Engineer: The target is a DUF5348 domain-containing protein from Bacillales, and the binder is an antibody Fv.

Target sequence: MKRKIEMCFDPDQDRWYVELNGRNFGLHCGEGFDLYIGGEPFPCRLEMDRHYYIILKDVRFNLRKSDKYMVNV

Starting design: VH: QVQLVQSGAEVKKPGASVKVSCKASGYTITKHNINWVRQAPGQGLEWMGEIYPLVGYAYYDEKFQGRVTMTRDTSISTAYMELSRLRSDDTAVYYCARGDEDTDHAFKYWGQGTTVTVSS VL: DIQMTQSPSFLSASVGDRVTITCRASQSIKSWLAWYQQKPEKAPKRLIYKASTLSSGVPSRFSGSGSGTEFTLTISSLQPEDFATYYCQQDYSEDATFGQGTKLEIK

Structure prediction before any mutation:
Amino acid sequence: MKRKIEMCFDPDQDRWYVELNGRNFGLHCGEGFDLYIGGEPFPCRLEMDRHYYIILKDVRFNLRKSDKYMVNV
Amino acid sequence: QVQLVQSGAEVKKPGASVKVSCKASGYTITKHNINWVRQAPGQGLEWMGEIYPLVGYAYYDEKFQGRVTMTRDTSISTAYMELSRLRSDDTAVYYCARGDEDTDHAFKYWGQGTTVTVSS
Amino acid sequence: DIQMTQSPSFLSASVGDRVTITCRASQSIKSWLAWYQQKPEKAPKRLIYKASTLSSGVPSRFSGSGSGTEFTLTISSLQPEDFATYYCQQDYSEDATFGQGTKLEIK
């Protein structure tokens, strides 16, 4: 089931996560999901080198830990 | 060859806004982010933020939050930086800049700079 | 917030000299450091990225070294056209941070 939900950074776990049914689920590098920007979904993949980023249409997009992102997982 | 060409010099009064353009050529603008860096007279370089032109998402340095807006028009290969509620200490040269495939913020390509003077 | 500190702030040297400029990061940036040259009224020009990789078209007398928190830019034989201000800059974090600059004057 695809839902528009928030992806947030957990500084204690050093990991991005989503909340589903009252529980937090960590995202792993290599995982694909849709990122919503301006209400439009973009298929992307989570990766990490010196910090977390996503690959979106073959373009790198760095994630900022202080931001929240609307996604479908 | 990659080029970034900026709009011309601006003179503004305190409280006004300025919008600087940066036209990209020699590559597809959606393939790389555009960064904005400023330099006050006799001072060093200061990163202001970046935009990802593919999706129009922008990140701003904390000191500019609430005063800066970065946008783009991909149909004319142009990025924009708008700074509002200008103060005299916003007097600076404003650059757009871009990394390459190996780097995010190690800028290989720079615009020629746009001088913004804020005076009463 | 990663702070970058350059030394010296000002350097005067003769043509042919070997000069070294140092940059220190407030925390490890591994090898994610760039060096720029800026001449008066010009945009910066990238010389070095990833601490030691020479940008295309940059003369081989320029070299970079270091990792972690300590980095150096070396000009092996100073030329008249090397009069400029030099900046280091970290490319490690989500924000870019520049050093304060080193002004190099030719005697």

Where is the site?

Analyst: It spans strands and loops, with hydrophobic residues such as Ile55, Val59 and Phe61, polar Asn62, and positively charged Arg50, Arg60 and Arg64. Structures and binding effects alike are computed, not measured. Binder residues carry HC or LC for heavy or light chain, and untagged residues are the target's. Numbering is sequential along each chain.

Engineer: Suppose someone swaps in HC Leu54Trp + LC Trp32Glu. Is that an upgrade for binding?

Analyst: No, a predicted downgrade. HC Leu54 in CDR-H2 rests against Leu56, Lys57 and Val59, while LC Trp32 in CDR-L1 lies against Arg50. The mutant has no reliable placement on the target, and neither change can be blamed alone.

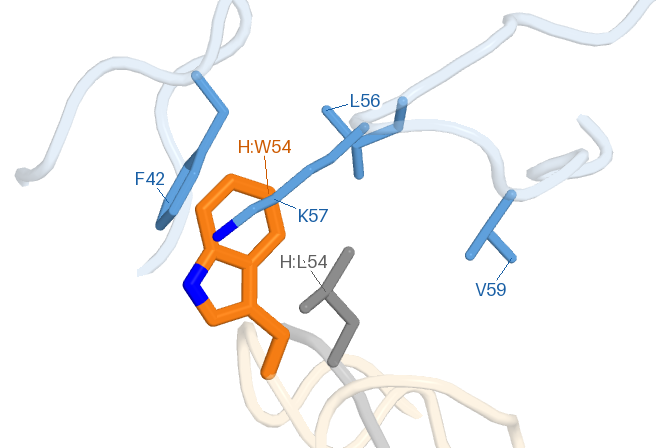
HC Leu54Trp near Leu56, Lys57 and Val59, with the old side chain gray, the new one orange and target residues blue. Dashes in these pictures mark polar contacts in a single prediction; only those that persist from model to model count as bonds in the text.

Engineer: What is the expected binding outcome of HC Glu101Trp?

Analyst: Probably much improved binding, making this the current lead. The CDR-H3 glutamate has no steady partner, whereas tryptophan meets Ile55, Asp58, Val59 and Arg60. HC Asp102 also gains a backbone hydrogen bond to Arg50. The broad ring likely covers surface that glutamate leaves unused.

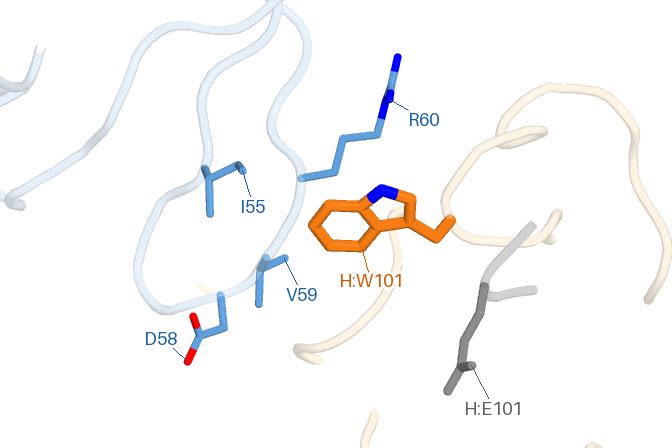
HC Glu101Trp with Ile55, Asp58, Val59 and Arg60.

Engineer: Weaker or stronger: the current lead with HC Tyr52Phe?

Analyst: Much weaker, by prediction. This CDR-H2 ring still touches Arg60 and Phe61, but its hydrogen bonds to the side chain and backbone of Asn62 disappear. Phenylalanine lacks only the hydroxyl, which suggests that ring packing alone is not enough.

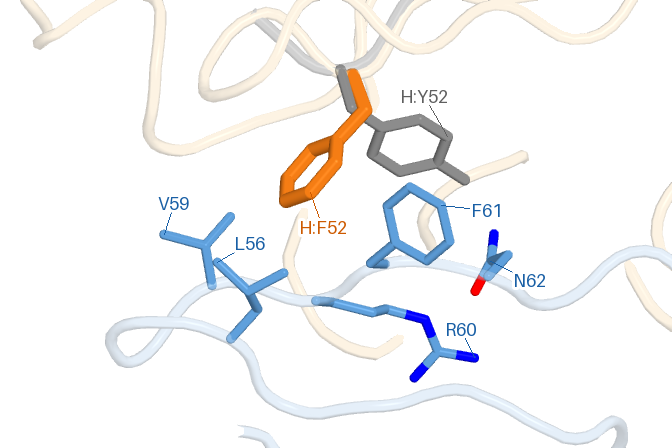
HC Tyr52Phe with Val59, Arg60, Phe61 and Asn62.

Engineer: Would LC Glu94Arg be an upgrade?

Analyst: No, a large predicted downgrade. The CDR-L3 glutamate sits against His51 and Arg64, and the mutant finds no convincing fit. Repulsion between the new arginine and Arg64 is a plausible cause.

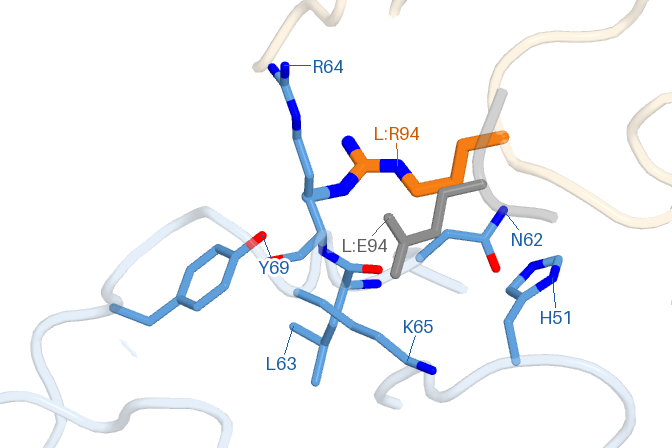
LC Glu94Arg with His51, Arg64 and Lys65.

Engineer: What is expected from HC Tyr57Asp + LC Asp91Glu?

Analyst: Probably greatly diminished binding. In CDR-H2, HC Asp57 still touches Phe61 but loses the tyrosine's contact with Tyr69 and hydrogen bond to Asp67. In CDR-L3, the longer LC Glu91 keeps the backbone hydrogen bond to Arg50 but loses the salt bridge. Either change could be responsible.

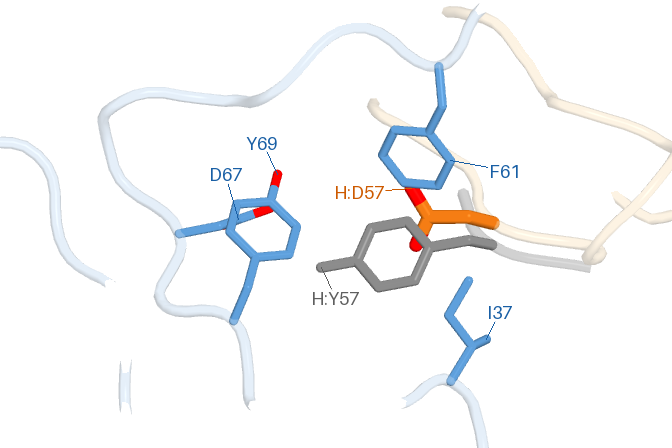
HC Tyr57Asp with Phe61, Asp67 and Tyr69.

Engineer: Weaker or stronger with HC Asp104Lys?

Analyst: Far weaker, as modelled. This CDR-H3 aspartate forms salt bridges with Arg50 and Arg60 and a hydrogen bond with Asn62. The mutant cannot be placed with confidence, probably because lysine brings positive charge between the arginines.

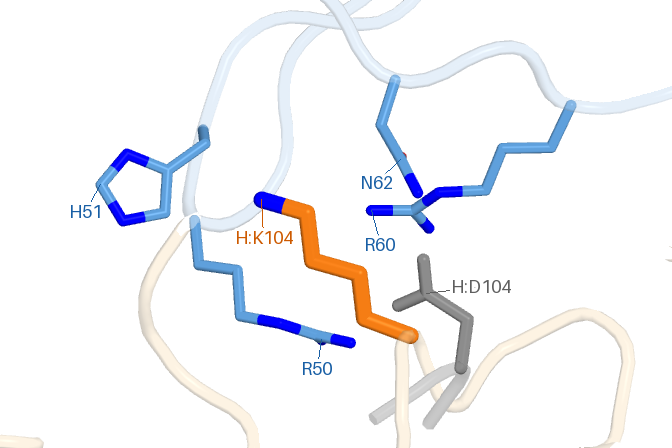
HC Asp104Lys with Arg50, Arg60 and Asn62.

Engineer: Suppose HC Tyr57Ile goes in. An upgrade?

Analyst: Yes, a predicted upgrade, and it joins HC Glu101Trp in the current lead. Isoleucine stays against Phe61 but gives up Tyr69 and Asp67. Elsewhere, LC Ser93 gains a backbone hydrogen bond to His51, while HC Tyr52 loses its bond to the Asn62 backbone. A nonpolar side chain may suffice beside Phe61, though the contacts do not fully explain the gain.

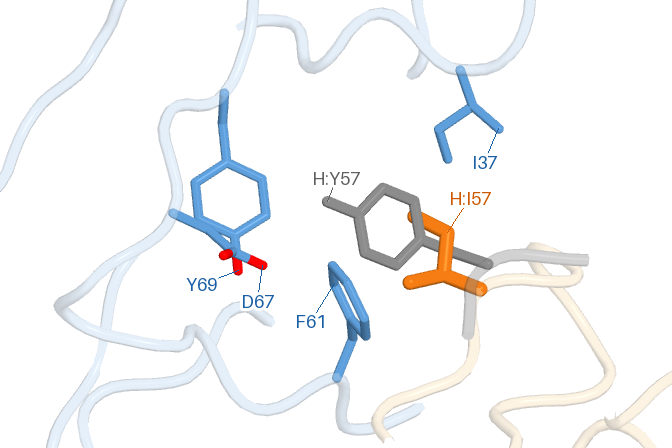
HC Tyr57Ile with Ile37, Phe61, Asp67 and Tyr69.

Engineer: What is the expected outcome of HC Tyr52Gln + HC His105Asp?

Analyst: Probably much poorer binding. HC Tyr52 nestles against Arg60, Phe61 and Asn62 and still hydrogen-bonds to the Asn62 side chain, while HC His105 in CDR-H3 only grazes Arg50 and His51. The mutant has no dependable bound structure. Losing the tyrosine is the likelier cause, but the changes are not separated.

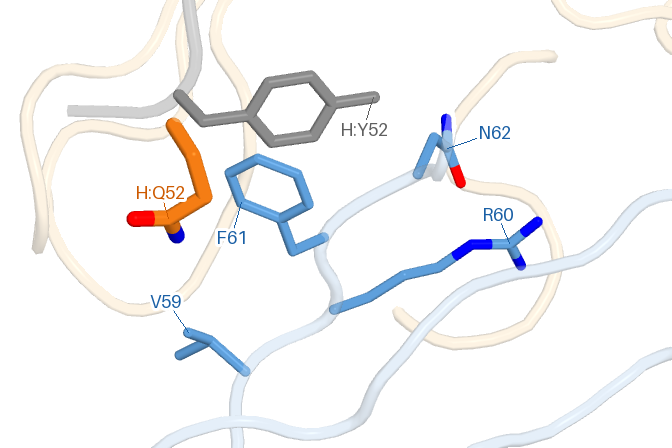
HC Tyr52Gln with Arg60, Phe61 and Asn62.

Engineer: Weaker or stronger: HC Tyr59Glu + LC Asp95His?

Analyst: Much weaker, in the prediction. HC Tyr59 in CDR-H2 lies against Phe61 and Arg64, hydrogen-bonding to Tyr69 and the Asn62 backbone. Glutamate keeps only Arg64, gaining a salt bridge there but approaching the negative Asp67. Meanwhile, the salt bridges to Arg64 from LC Asp95 in CDR-L3 and HC Glu50 both vanish, apparently a poor trade.

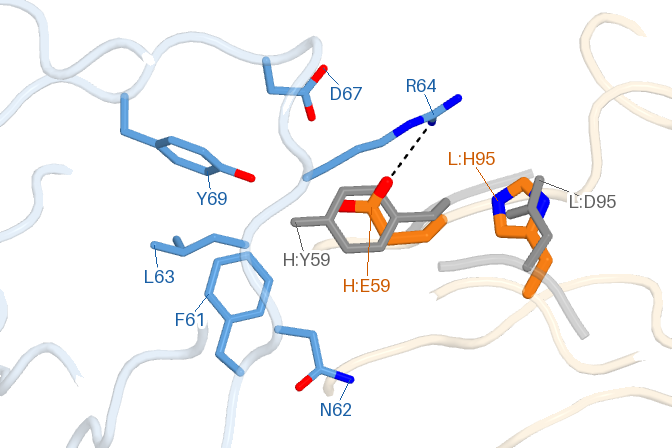
HC Tyr59Glu + LC Asp95His with Phe61, Arg64, Asp67 and Tyr69.

Engineer: Would swapping in HC Tyr52Lys + HC Tyr59Phe be an upgrade?

Analyst: No, a steep computed downgrade. Both tyrosines touch Phe61 and hydrogen-bond to Asn62, and without them the binder's position is uncertain. Removing both hydroxyls and adding positive charge near Arg60 may each contribute.

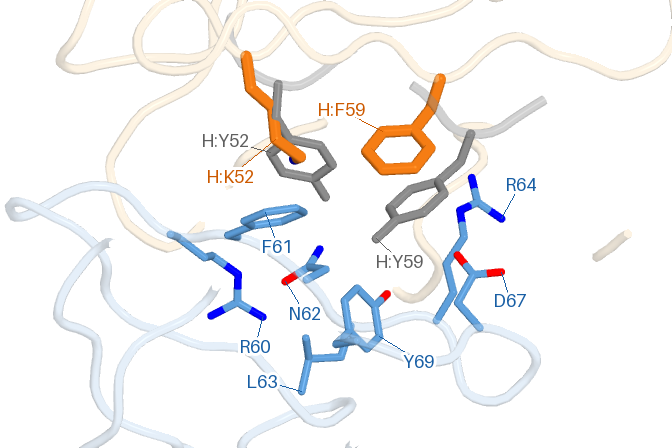
HC Tyr52Lys + HC Tyr59Phe with Arg60, Phe61, Asn62 and Arg64.

Engineer: What should be expected of HC Tyr59Gln + LC Ser93Tyr?

Analyst: Probably sharply diminished binding. Glutamine retains Arg64 and the Asn62 backbone bond but loses Phe61 and Tyr69, and HC Glu50 loses its salt bridge to Arg64. LC Tyr93 in CDR-L3 preserves the serine's backbone bond to His51. That points toward the missing HC ring without isolating it.

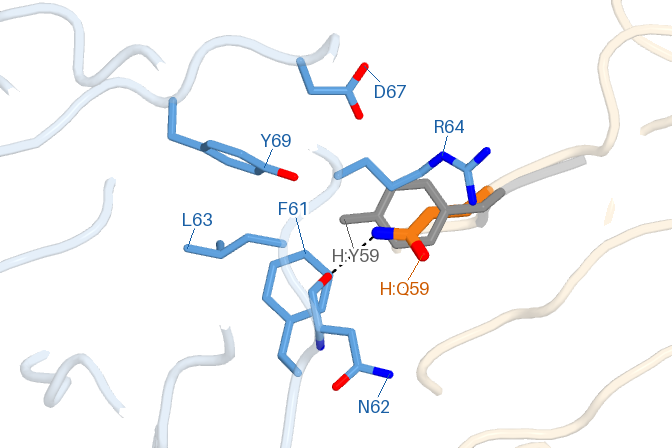
HC Tyr59Gln with Phe61, Asn62, Arg64 and Tyr69.

Engineer: Weaker or stronger with HC Tyr52Leu?

Analyst: Predicted to be far weaker. Leucine reaches only Phe61, abandoning Arg60 and Asn62. The hydrogen bonds from HC Tyr59 to Asn62 and LC Ser93 to His51 also go, so the tyrosine may help seat the wider interface.

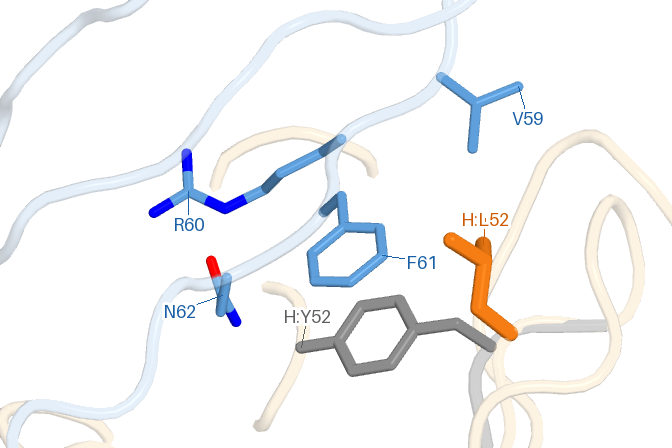
HC Tyr52Leu with Arg60, Phe61 and Asn62.

Engineer: Suppose the change is HC Tyr59Asp. Is that an upgrade?

Analyst: No, a major downgrade as modelled. Aspartate touches Arg64 but loses Phe61, Asn62 and Tyr69, and sits near the like-charged Asp67. The HC Glu50 salt bridge breaks again. With no accompanying change, this supports a need for tyrosine's reach and neutral ring.

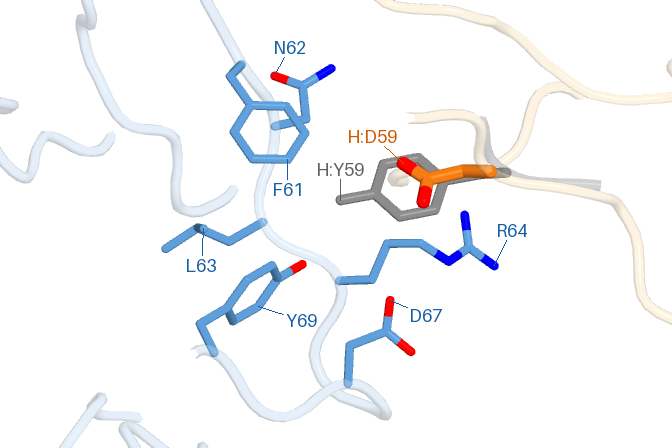
HC Tyr59Asp with Phe61, Arg64, Asp67 and Tyr69.

Engineer: What is the expected binding outcome of LC Glu94Asp?

Analyst: Probably diminished binding. Aspartate keeps the packing and backbone hydrogen bond with Arg64, even adding a salt bridge there and a hydrogen bond to His51. However, it loses glutamate's bond to the Lys65 backbone. Length may matter, though the contacts alone do not settle it.

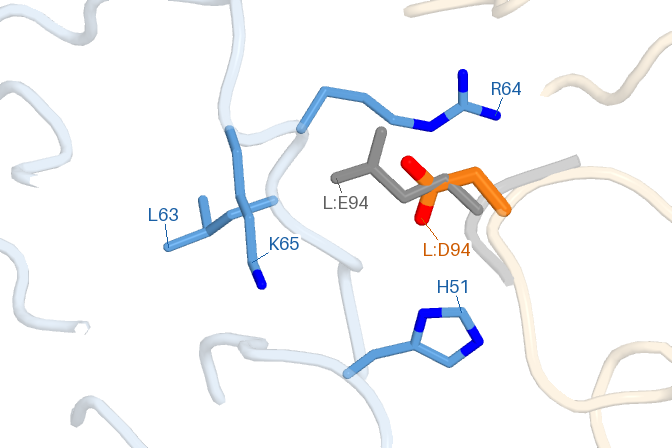
LC Glu94Asp with His51, Arg64 and Lys65.

Engineer: Weaker or stronger: HC Thr30Leu + LC Ala96Val?

Analyst: Stronger, by prediction, and both enter the current lead. HC position 30 in CDR-H1 only brushes Val59 before and after, and LC position 96 in CDR-L3 has no steady target contact either way. HC Leu54 regains Lys57 and HC Asp104 settles against Arg60, while HC Asp102 loses its bond to Arg50. The benefit may be indirect and cannot be assigned to either change.

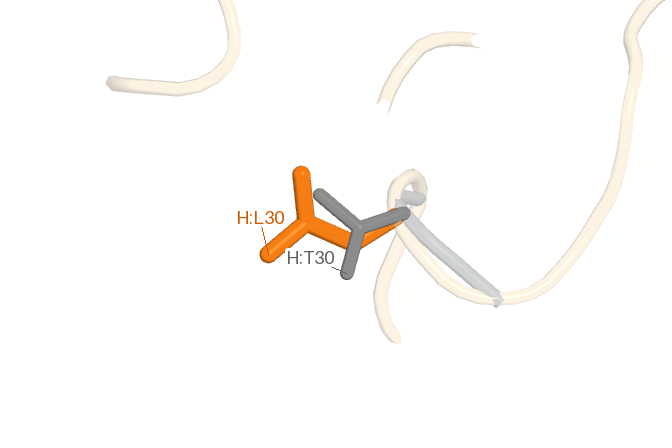
HC Thr30Leu, with no target residue near enough to draw.

Engineer: Would HC Tyr52Gly be an upgrade?

Analyst: No, a large predicted downgrade. Glycine keeps none of the tyrosine's contacts with Arg60, Phe61 and Asn62, and both HC Val55 and HC Tyr59 lose touch with Phe61. Removing the ring likely loosens the packing around it.

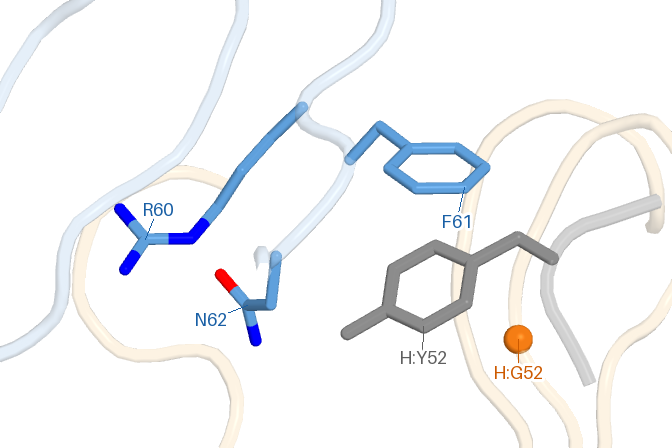
HC Tyr52Gly with Arg60, Phe61 and Asn62.

Engineer: Which design comes out best overall?

Analyst: The one carrying HC Thr30Leu + HC Tyr57Ile + HC Glu101Trp + LC Ala96Val. Its interface is confidently modelled, and its predicted binding is far better than the starting design's.

Final sequence: VH: QVQLVQSGAEVKKPGASVKVSCKASGYTILKHNINWVRQAPGQGLEWMGEIYPLVGIAYYDEKFQGRVTMTRDTSISTAYMELSRLRSDDTAVYYCARGDWDTDHAFKYWGQGTTVTVSS VL: DIQMTQSPSFLSASVGDRVTITCRASQSIKSWLAWYQQKPEKAPKRLIYKASTLSSGVPSRFSGSGSGTEFTLTISSLQPEDFATYYCQQDYSEDVTFGQGTKLEIK

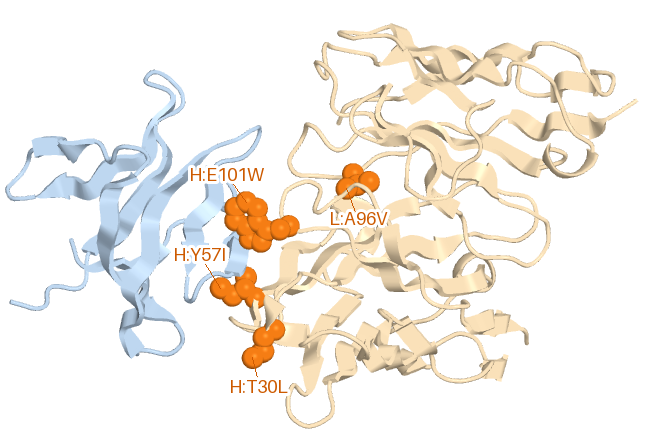
The whole final complex, with the target pale blue, the binder pale orange and the changed side chains as orange spheres.

Engineer: What does this target want from a binder?

Analyst: The predictions favor tyrosines at HC 52 and HC 59, combining rings against Phe61 with hydrogen bonds to Asn62. They also favor tryptophan at HC 101, which finishes against Tyr53, Ile55 and Arg60, and nonpolar isoleucine at HC 57. HC Leu30 and LC Val96 are favored as a pair.

The target's arginines call for acids: HC Asp104 for Arg50 and Arg60, LC Asp91 for Arg50, and HC Glu50 and LC Asp95 for Arg64, though only HC Asp104 is changed alone. LC 94 does best with glutamate, long enough to reach the Lys65 backbone.

The predictions argue against replacing either tyrosine, putting positive charge at HC 104 or LC 94, or placing an acid at HC 59 beside Asp67.